Biochemist: The target is a bacterial protein annotated as an addiction module antitoxin, and the binder is a nanobody.

Target sequence: MYTLLAKPAVEKDLYSINPKDLPALNEKIKSLMTQPRQSHTEKLRGTDGYRLRVGKYRILYEIDDKSKTVTVCKVLHRKEAYR

Starting nanobody: QVQLVESGGGLVQAGGSLRLSCAVSGRTFNVNAMGWFRQAPGKEREFVAGINWRSGRTYVADSAKGRFTISRDNAKNSVYLQMDSLKPEDTALYYCAAGPLYAPALARLESSYDYWGQGTQVTVSS

Computed backbone of the complex, before any changes:
């Protein structure tokens, strides 16, 4: 089981999200503790970063297998993720 | 596993104060959020306060703002709820809860917390 951490920016990202969507996002973020690499996970080329799709949102995170740590870096709405 | 044991409840007159304690033990490496919830008879359980275990950042429900303070003591692996200016409507069973991810937006969600204590009764007489 991986240690789950979040960068400070994630607290702000989650404030901007429709409250109805928070339970599903929370469950998906928590699932990274046991399944850091899932079928909907995309590894971002040239970085240690990963992207997980959750409905209209994208969770950006990093995996450190040596320390067994997953760090959530950003939570983006799909429209914003095109940048 | 994580075990949570609440203490410090009791009977108090309106306007009084109580301090609840929650002792945390077991495999705590993914305890990053701690919270207090309460449930009055015939009502749904509601969020009272939450704390980021690592940073100490807190979030308090509007009904408790200015009256209740959540804090932690790293040396004792404990979280506290200081309750001041108590009102009869604060009468409830108070639960300590622990989970893997802290954010103010998530603190109110019971599903954020994987571990729960058995609760400590607070009764505020008029």
């Amino acid at each position: 089981m991986y240690t789950l951490l979040a960068k400070p920016a994630v607290e702000k990202d989650l404030y901007s999200i429709n409250p109805k969507d928070l339970p599903a996002l929370n469950e998906k973020i928590k699932s990274l503790m046991t399944q850091p690499r899932q079928s909907h996970t995309e590894k971002l080329r040239g970085t240690d970063g990963y992207r997980l799709r959750v409905g209209k949102y994208r969770i950006l995170y990093e995996i450190d297998d040596k320390s067994k740590t997953v760090t959530v870096c950003k939570v983006l709405h799909r429209k914003e993720a095109y940048r | 596993q994580v075990q949570l044991v609440e203490s410090g409840g009791g009977l108090v007159q309106a306007g009084g104060s109580l301090r609840l304690s929650c002792a945390v033990s077991g495999r705590t490496f993914n305890v990053n959020a701690m919270g207090w919830f309460r449930q009055a008879p015939g009502k749904e359980r509601e969020f009272v306060a939450g704390i980021n275990w690592r940073s100490g950042r807190t979030y308090v429900a509007d009904s408790a703002k200015g009256r209740f303070t959540i804090s932690r003591d790293n040396a004792k692996n404990s979280v506290y709820l200081q309750m001041d200016s108590l009102k009869p409507e604060d009468t409830a069973l108070y639960y300590c809860a622990a989970g893997p991810l802290y954010a103010p937006a998530l603190a109110r969600l019971e599903s954020s917390y994987d571990y729960w204590g058995q609760g400590t009764q607070v009764t505020v007489s008029s």

Where do they meet?

Structural biologist: The site covers the target's N-terminal strand and the helices that follow, as far as Met33. Every structure and outcome here reflects a prediction model's reading of the interface, not an experiment. Numbering is sequential along each chain, with no antibody scheme.

The binder's CDR1 lies along the strand, while CDR2 reaches target Leu5 and Glu11. CDR3 covers the helices, meeting nonpolar target residues such as Leu14 and Leu22 and polar ones such as Asn26 and Lys30. Each variant is built on, and compared with, the best design so far, the template.

Biochemist: Binder Asn52 in CDR2 grazes target Glu11, and Ala103 in CDR3 rests against it. What does N52S+A103L do?

Structural biologist: The pair is computed to be favorable and becomes the template. Ser52 has no stable contact, while Leu103 sits on target Ala6 and Val10. Added nonpolar burial may outweigh the loss of CDR1's hydrogen bonds to target Leu4, though neither mutation is tested alone.

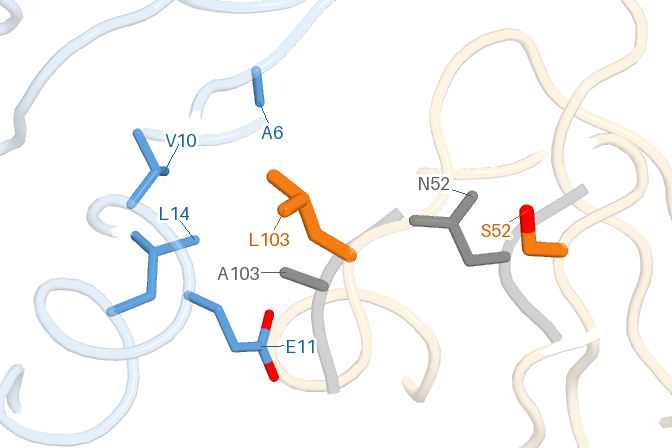
A103L and N52S near target Ala6, Val10, Glu11 and Leu14, with old side chains gray, new ones orange and target residues blue. Throughout, dashed lines are the polar contacts of just the one model drawn; the discussion ignores those that don't recur across predictions.

Biochemist: With that leucine on target Ala6 and Val10, how does L103Y fare?

Structural biologist: It is far inferior by the score. Tyrosine keeps both contacts and adds target Glu11 and Leu14, so touching more need not help. The rigid, bulky ring probably fits this patch less well.

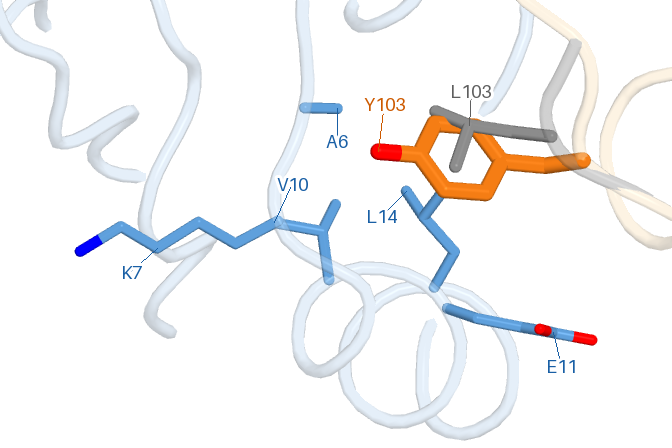
L103Y beside target Ala6, Lys7, Val10, Glu11 and Leu14.

Biochemist: In CDR3, Ala105 lies against target Leu14 and Tyr15. What about A105Y?

Structural biologist: That is computed to be unfavorable. The ring also reaches target Leu22, but binder Leu106 and Leu109 come away from target Asn26. A large residue here may displace the neighboring part of the loop.

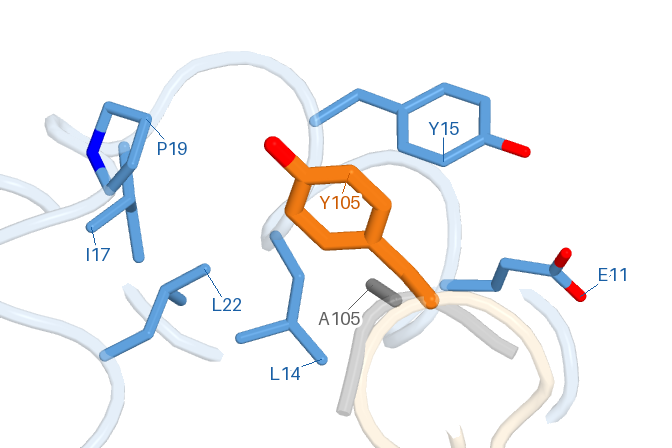
A105Y among target residues including Leu14, Tyr15 and Leu22.

Biochemist: A105N+L109Y changes the same alanine plus CDR3's Leu109, which touches target Leu22, Pro23 and Asn26. What happens?

Structural biologist: By the score, this variant is inferior. Asn105 adds a hydrogen bond to the backbone of target Leu14, but Tyr109 misses target Asn26 and binder Leu103 loses target Ala6. Either larger side chain could be disturbing the fit.

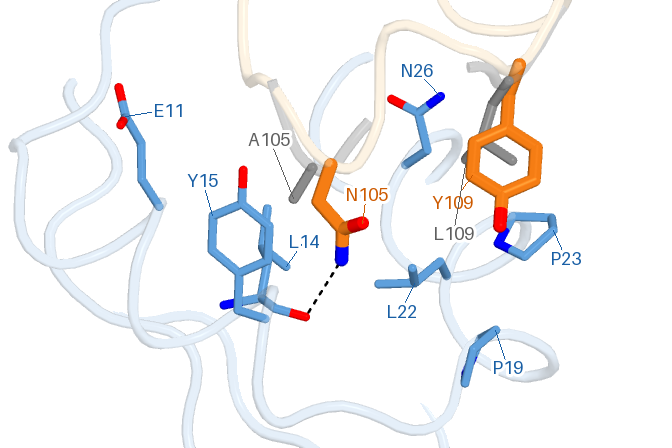
A105N and L109Y with target Leu14, Tyr15, Leu22, Pro23 and Asn26.

Biochemist: And P104R, replacing the CDR3 proline that leans on target Glu11?

Structural biologist: It is superior by the score and joins the template. Arg104 makes a backbone hydrogen bond with target Glu11, and both lies against and hydrogen-bonds to target Tyr15. Binder Leu103 now touches Glu11 too. Proline lacks a backbone NH, so gaining that donor is a plausible reason.

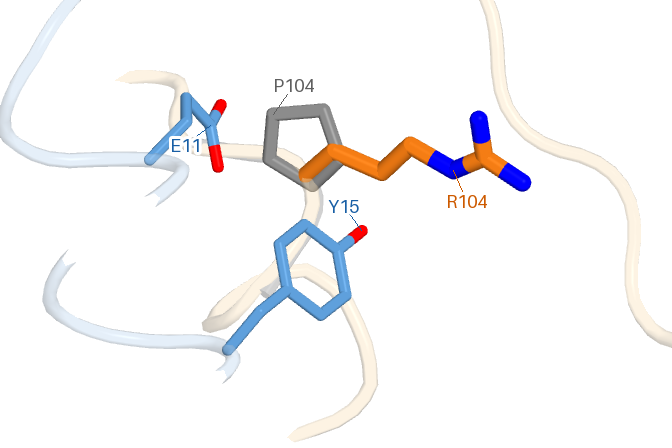
P104R next to target Glu11 and Tyr15.

Biochemist: So Leu103 covers target Ala6, Val10 and Glu11, while CDR3's Ser112 hydrogen-bonds to target Asn26. What comes of L103V+S112D?

Structural biologist: This is computed to be strongly unfavorable, and the nanobody cannot be placed reliably, leaving no contacts to interpret. Valine might be too short, or aspartate's charge costly to bury.

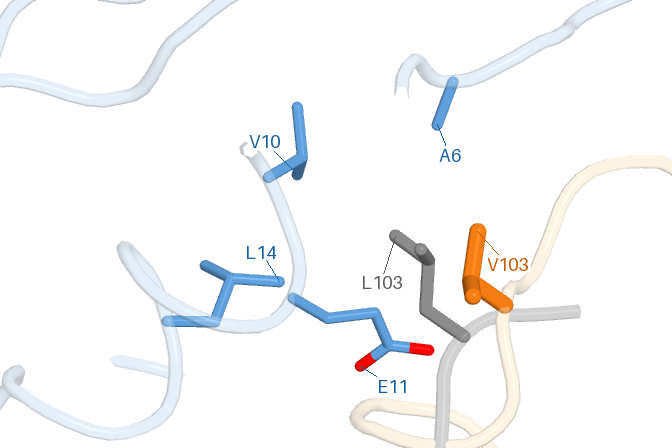
L103V laid onto the template's pose, with target Ala6, Val10, Glu11 and Leu14.

Biochemist: What about L103V+A105D? Besides touching target Leu14 and Tyr15, binder Ala105 now has a backbone hydrogen bond to target Glu11.

Structural biologist: It is far inferior by the score, again without a trustworthy binding mode. Aspartate would bring negative charge near Glu11 and a nonpolar surface. Valine is a shared suspect in these two variants, but neither isolates it.

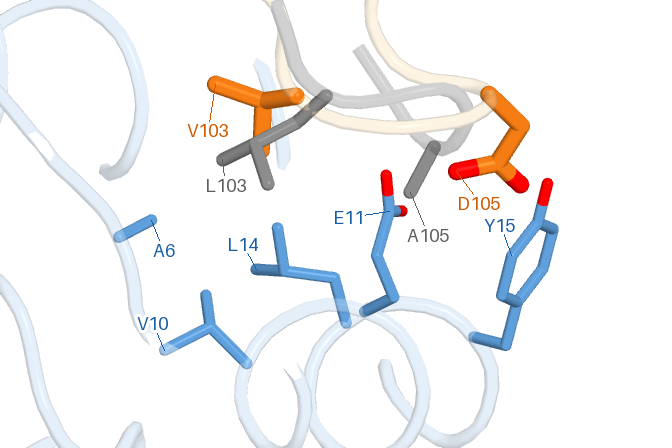
L103V and A105D overlaid on the template's pose, with target Ala6, Val10, Glu11, Leu14 and Tyr15.

Biochemist: Phe29 in CDR1, and Ser55 and Arg57 in CDR2, have no lasting target contact in this template. Does F29S+S55G+R57S matter?

Structural biologist: The score is about level, so the template stays. None of the replacements engages the target. Binder Arg104 loses its hydrogen bond to target Tyr15, suggesting that this bond is dispensable.

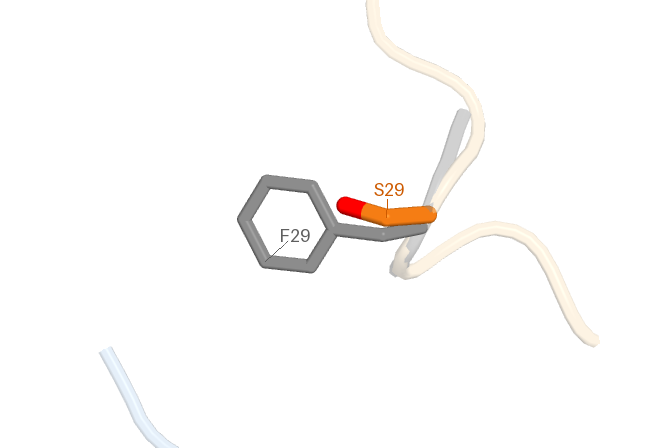
F29S, with no target residue near enough to draw.

Biochemist: L103N+Y113L alters the leucine on target Ala6, Val10 and Glu11, plus a CDR3 tyrosine that skims target Lys30. How does it compare?

Structural biologist: It is computed to be highly unfavorable. Asn103 only brushes the helix, and Leu113 has no stable contact. Binder Arg104 gains a salt bridge to target Glu11, but it and Ala105 lose their backbone bonds to that residue. A polar side chain at 103 probably anchors the loop poorly, though Y113L may contribute.

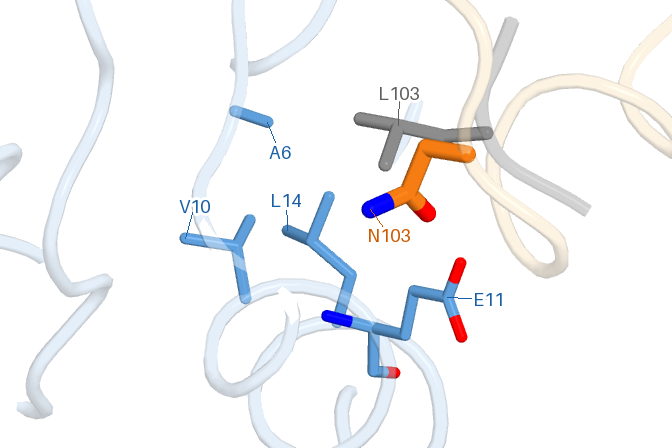
L103N facing target Ala6, Val10, Glu11 and Leu14.

Biochemist: N30W+L103D+S111H changes that leucine too. CDR1's Asn30 touches target Met33, and CDR3's Ser111 hydrogen-bonds to target Asn26 and Lys30. What is the result?

Structural biologist: The variant is far inferior by the score, and no dependable arrangement emerges. Charge on the nonpolar patch could be responsible, as could crowding by either new ring.

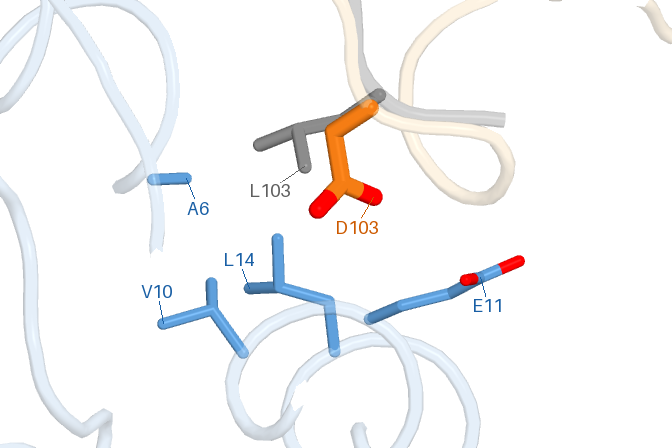
L103D with target Ala6, Val10, Glu11 and Leu14.

Biochemist: And F29S alone, where the phenylalanine has no regular partner on the target?

Structural biologist: It is computed to be roughly neutral and is not kept. Ser29 finds no partner either, and a new hydrogen bond between binder Asn30 and target Thr3 brings no evident gain.

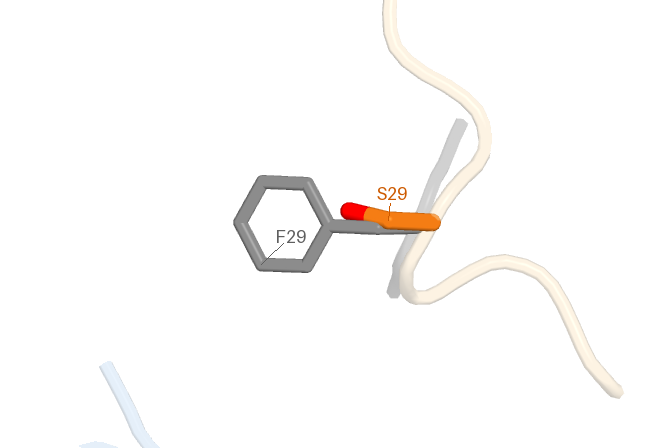
F29S, with no target residue within drawing range.

Biochemist: CDR1's Asn32 lightly touches target Thr3 and Leu4. In CDR3, Leu101 rests on target Leu4 and Leu5, and Asp114 forms a salt bridge with target Lys30. What does N32F+L101S+D114E give?

Structural biologist: A far inferior design, by the score. Phe32 meets target Thr3, but Ser101 and Glu114 both disengage. Losing the nonpolar contact, the salt bridge or both probably explains it. Keeping the negative charge does not preserve the bridge here.

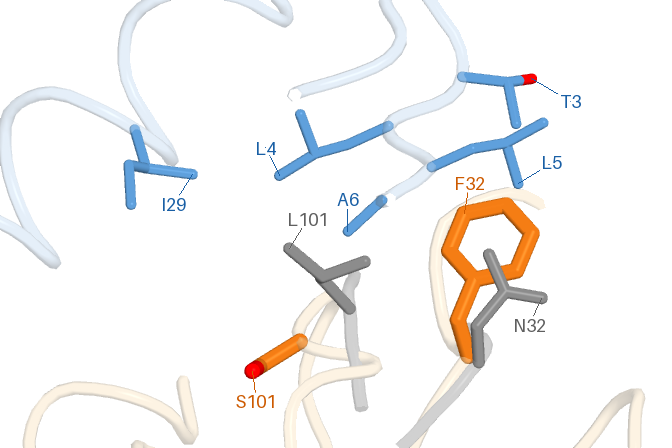
L101S and N32F near target Thr3, Leu4, Leu5, Ala6 and Ile29.

Biochemist: With Arg104 present, and Leu103 on target Ala6, Val10 and Glu11, how does L103Y do?

Structural biologist: Once more it is computed to be strongly unfavorable. Tyrosine adds target Leu14, and binder Asn30 gains hydrogen bonds to the target's backbone. The contacts do not explain the drop, but seeing it on two templates suggests that leucine's shape matters.

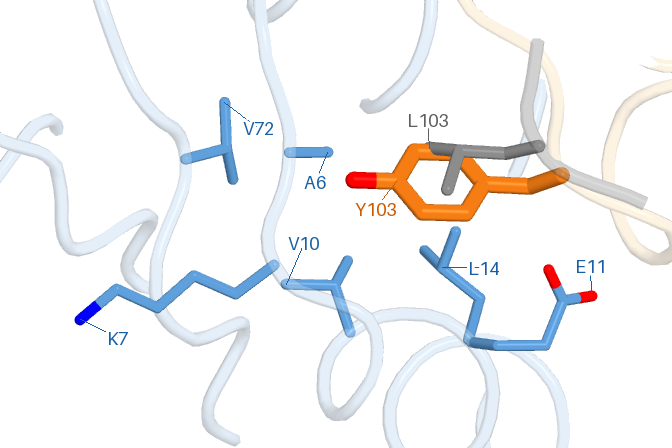
L103Y amid target Ala6, Lys7, Val10, Glu11, Leu14 and Val72.

Biochemist: What of N30S+W53T? Binder Asn30 touches target Met33, while CDR2's Trp53 has no persistent contact.

Structural biologist: The score hardly moves, and the template is unchanged. Neither new residue holds on to the target, so Asn30's contact with Met33 seems to contribute little.

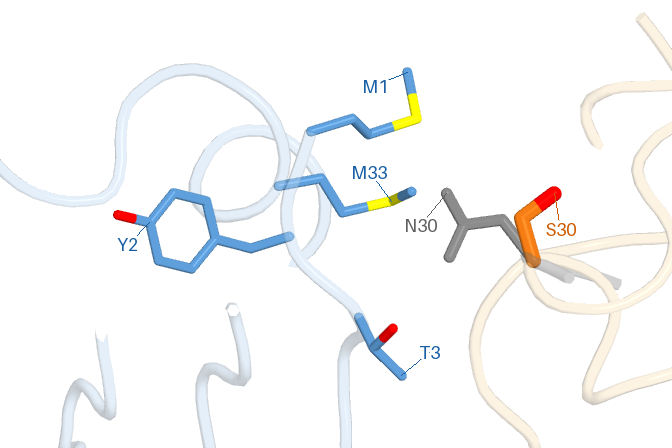
N30S near target Met1, Tyr2, Thr3 and Met33.

Biochemist: L103Y+L106S+D114G involves Leu103's patch, Asp114's bridge to target Lys30, and CDR3's Leu106, which lies on target Leu14, Leu22 and Asn26. Where does it land?

Structural biologist: It is computed to be very unfavorable, with no credible placement on the target. L103Y is already damaging alone, so any further cost of losing Leu106 or the salt bridge cannot be separated out.

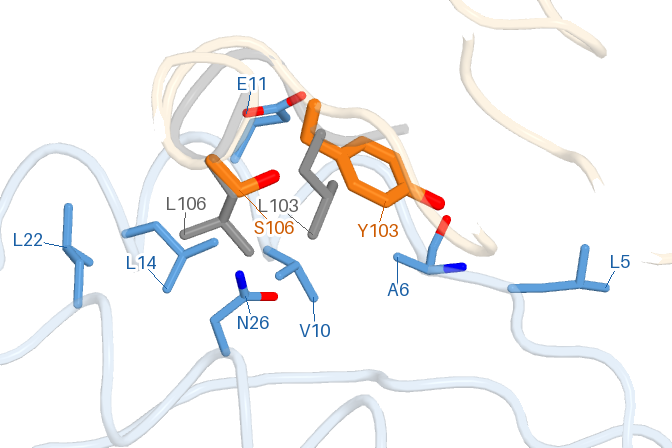
L103Y and L106S laid onto the template's pose, with target residues including Ala6, Val10, Leu14, Leu22 and Asn26.

Biochemist: How about F29S+N32D+R57S? Binder Phe29 and Arg57 lack stable contacts, and Asn32 just grazes target Thr3 and Leu4.

Structural biologist: This variant is superior by the score and becomes the template. Binder Ser29 and Asn30 hydrogen-bond to target Thr3, binder Arg54 bonds to the backbone of target Leu4, and binder Leu101 gains target Ala6. Asp32 and Ser57 make no consistent contact. N32D is the ingredient absent from the neutral F29S variants and may help the loops settle along the strand, but it is never tested alone.

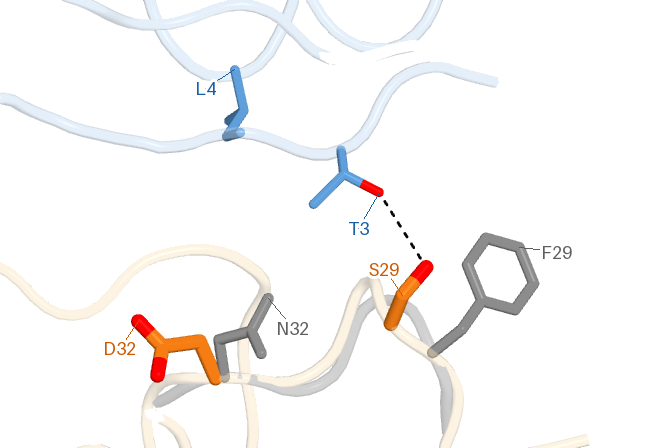
F29S and N32D beside target Thr3 and Leu4.

Biochemist: Which design is best overall?

Structural biologist: That one, carrying F29S+N32D+N52S+R57S+A103L+P104R. It is far superior to the start by the score, and its interface is predicted with confidence.

Final sequence: QVQLVESGGGLVQAGGSLRLSCAVSGRTSNVDAMGWFRQAPGKEREFVAGISWRSGSTYVADSAKGRFTISRDNAKNSVYLQMDSLKPEDTALYYCAAGPLYLRALARLESSYDYWGQGTQVTVSS

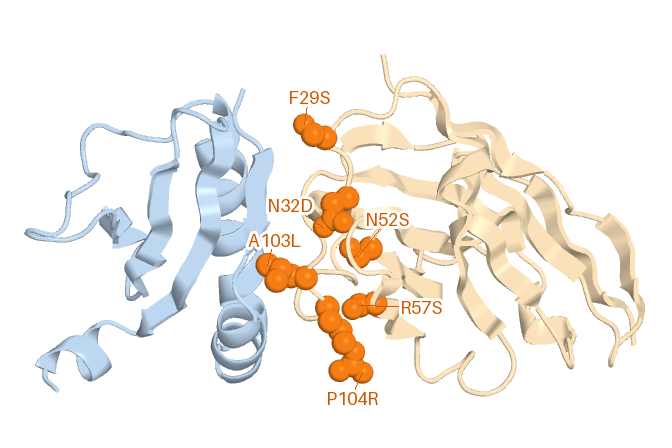
The whole final complex, with the target pale blue, the binder pale orange and side chains that differ from the start as orange spheres.

Biochemist: So what does this target want from a binder?

Structural biologist: The predictions favor an interface carried by CDR3, with leucine at 103 against target Ala6 and Val10. They prefer arginine to proline at 104, probably for its backbone bond to target Glu11, and a small alanine at 105 against target Leu14 and Tyr15.

The best design also keeps nonpolar Leu101 on the strand, Leu106 and Leu109 around target Leu22, Ser111 and Ser112 bonded to target Asn26, and Asp114 paired with target Lys30, although no variant isolates these. Small polar CDR1 residues appear to suit the strand in combination.

The predictions argue against tyrosine at 103 or 105, and against combinations that put a shorter or polar residue at 103 or strip away CDR3's leucines and salt bridge. Extra contacts alone are no guarantee of better predicted binding.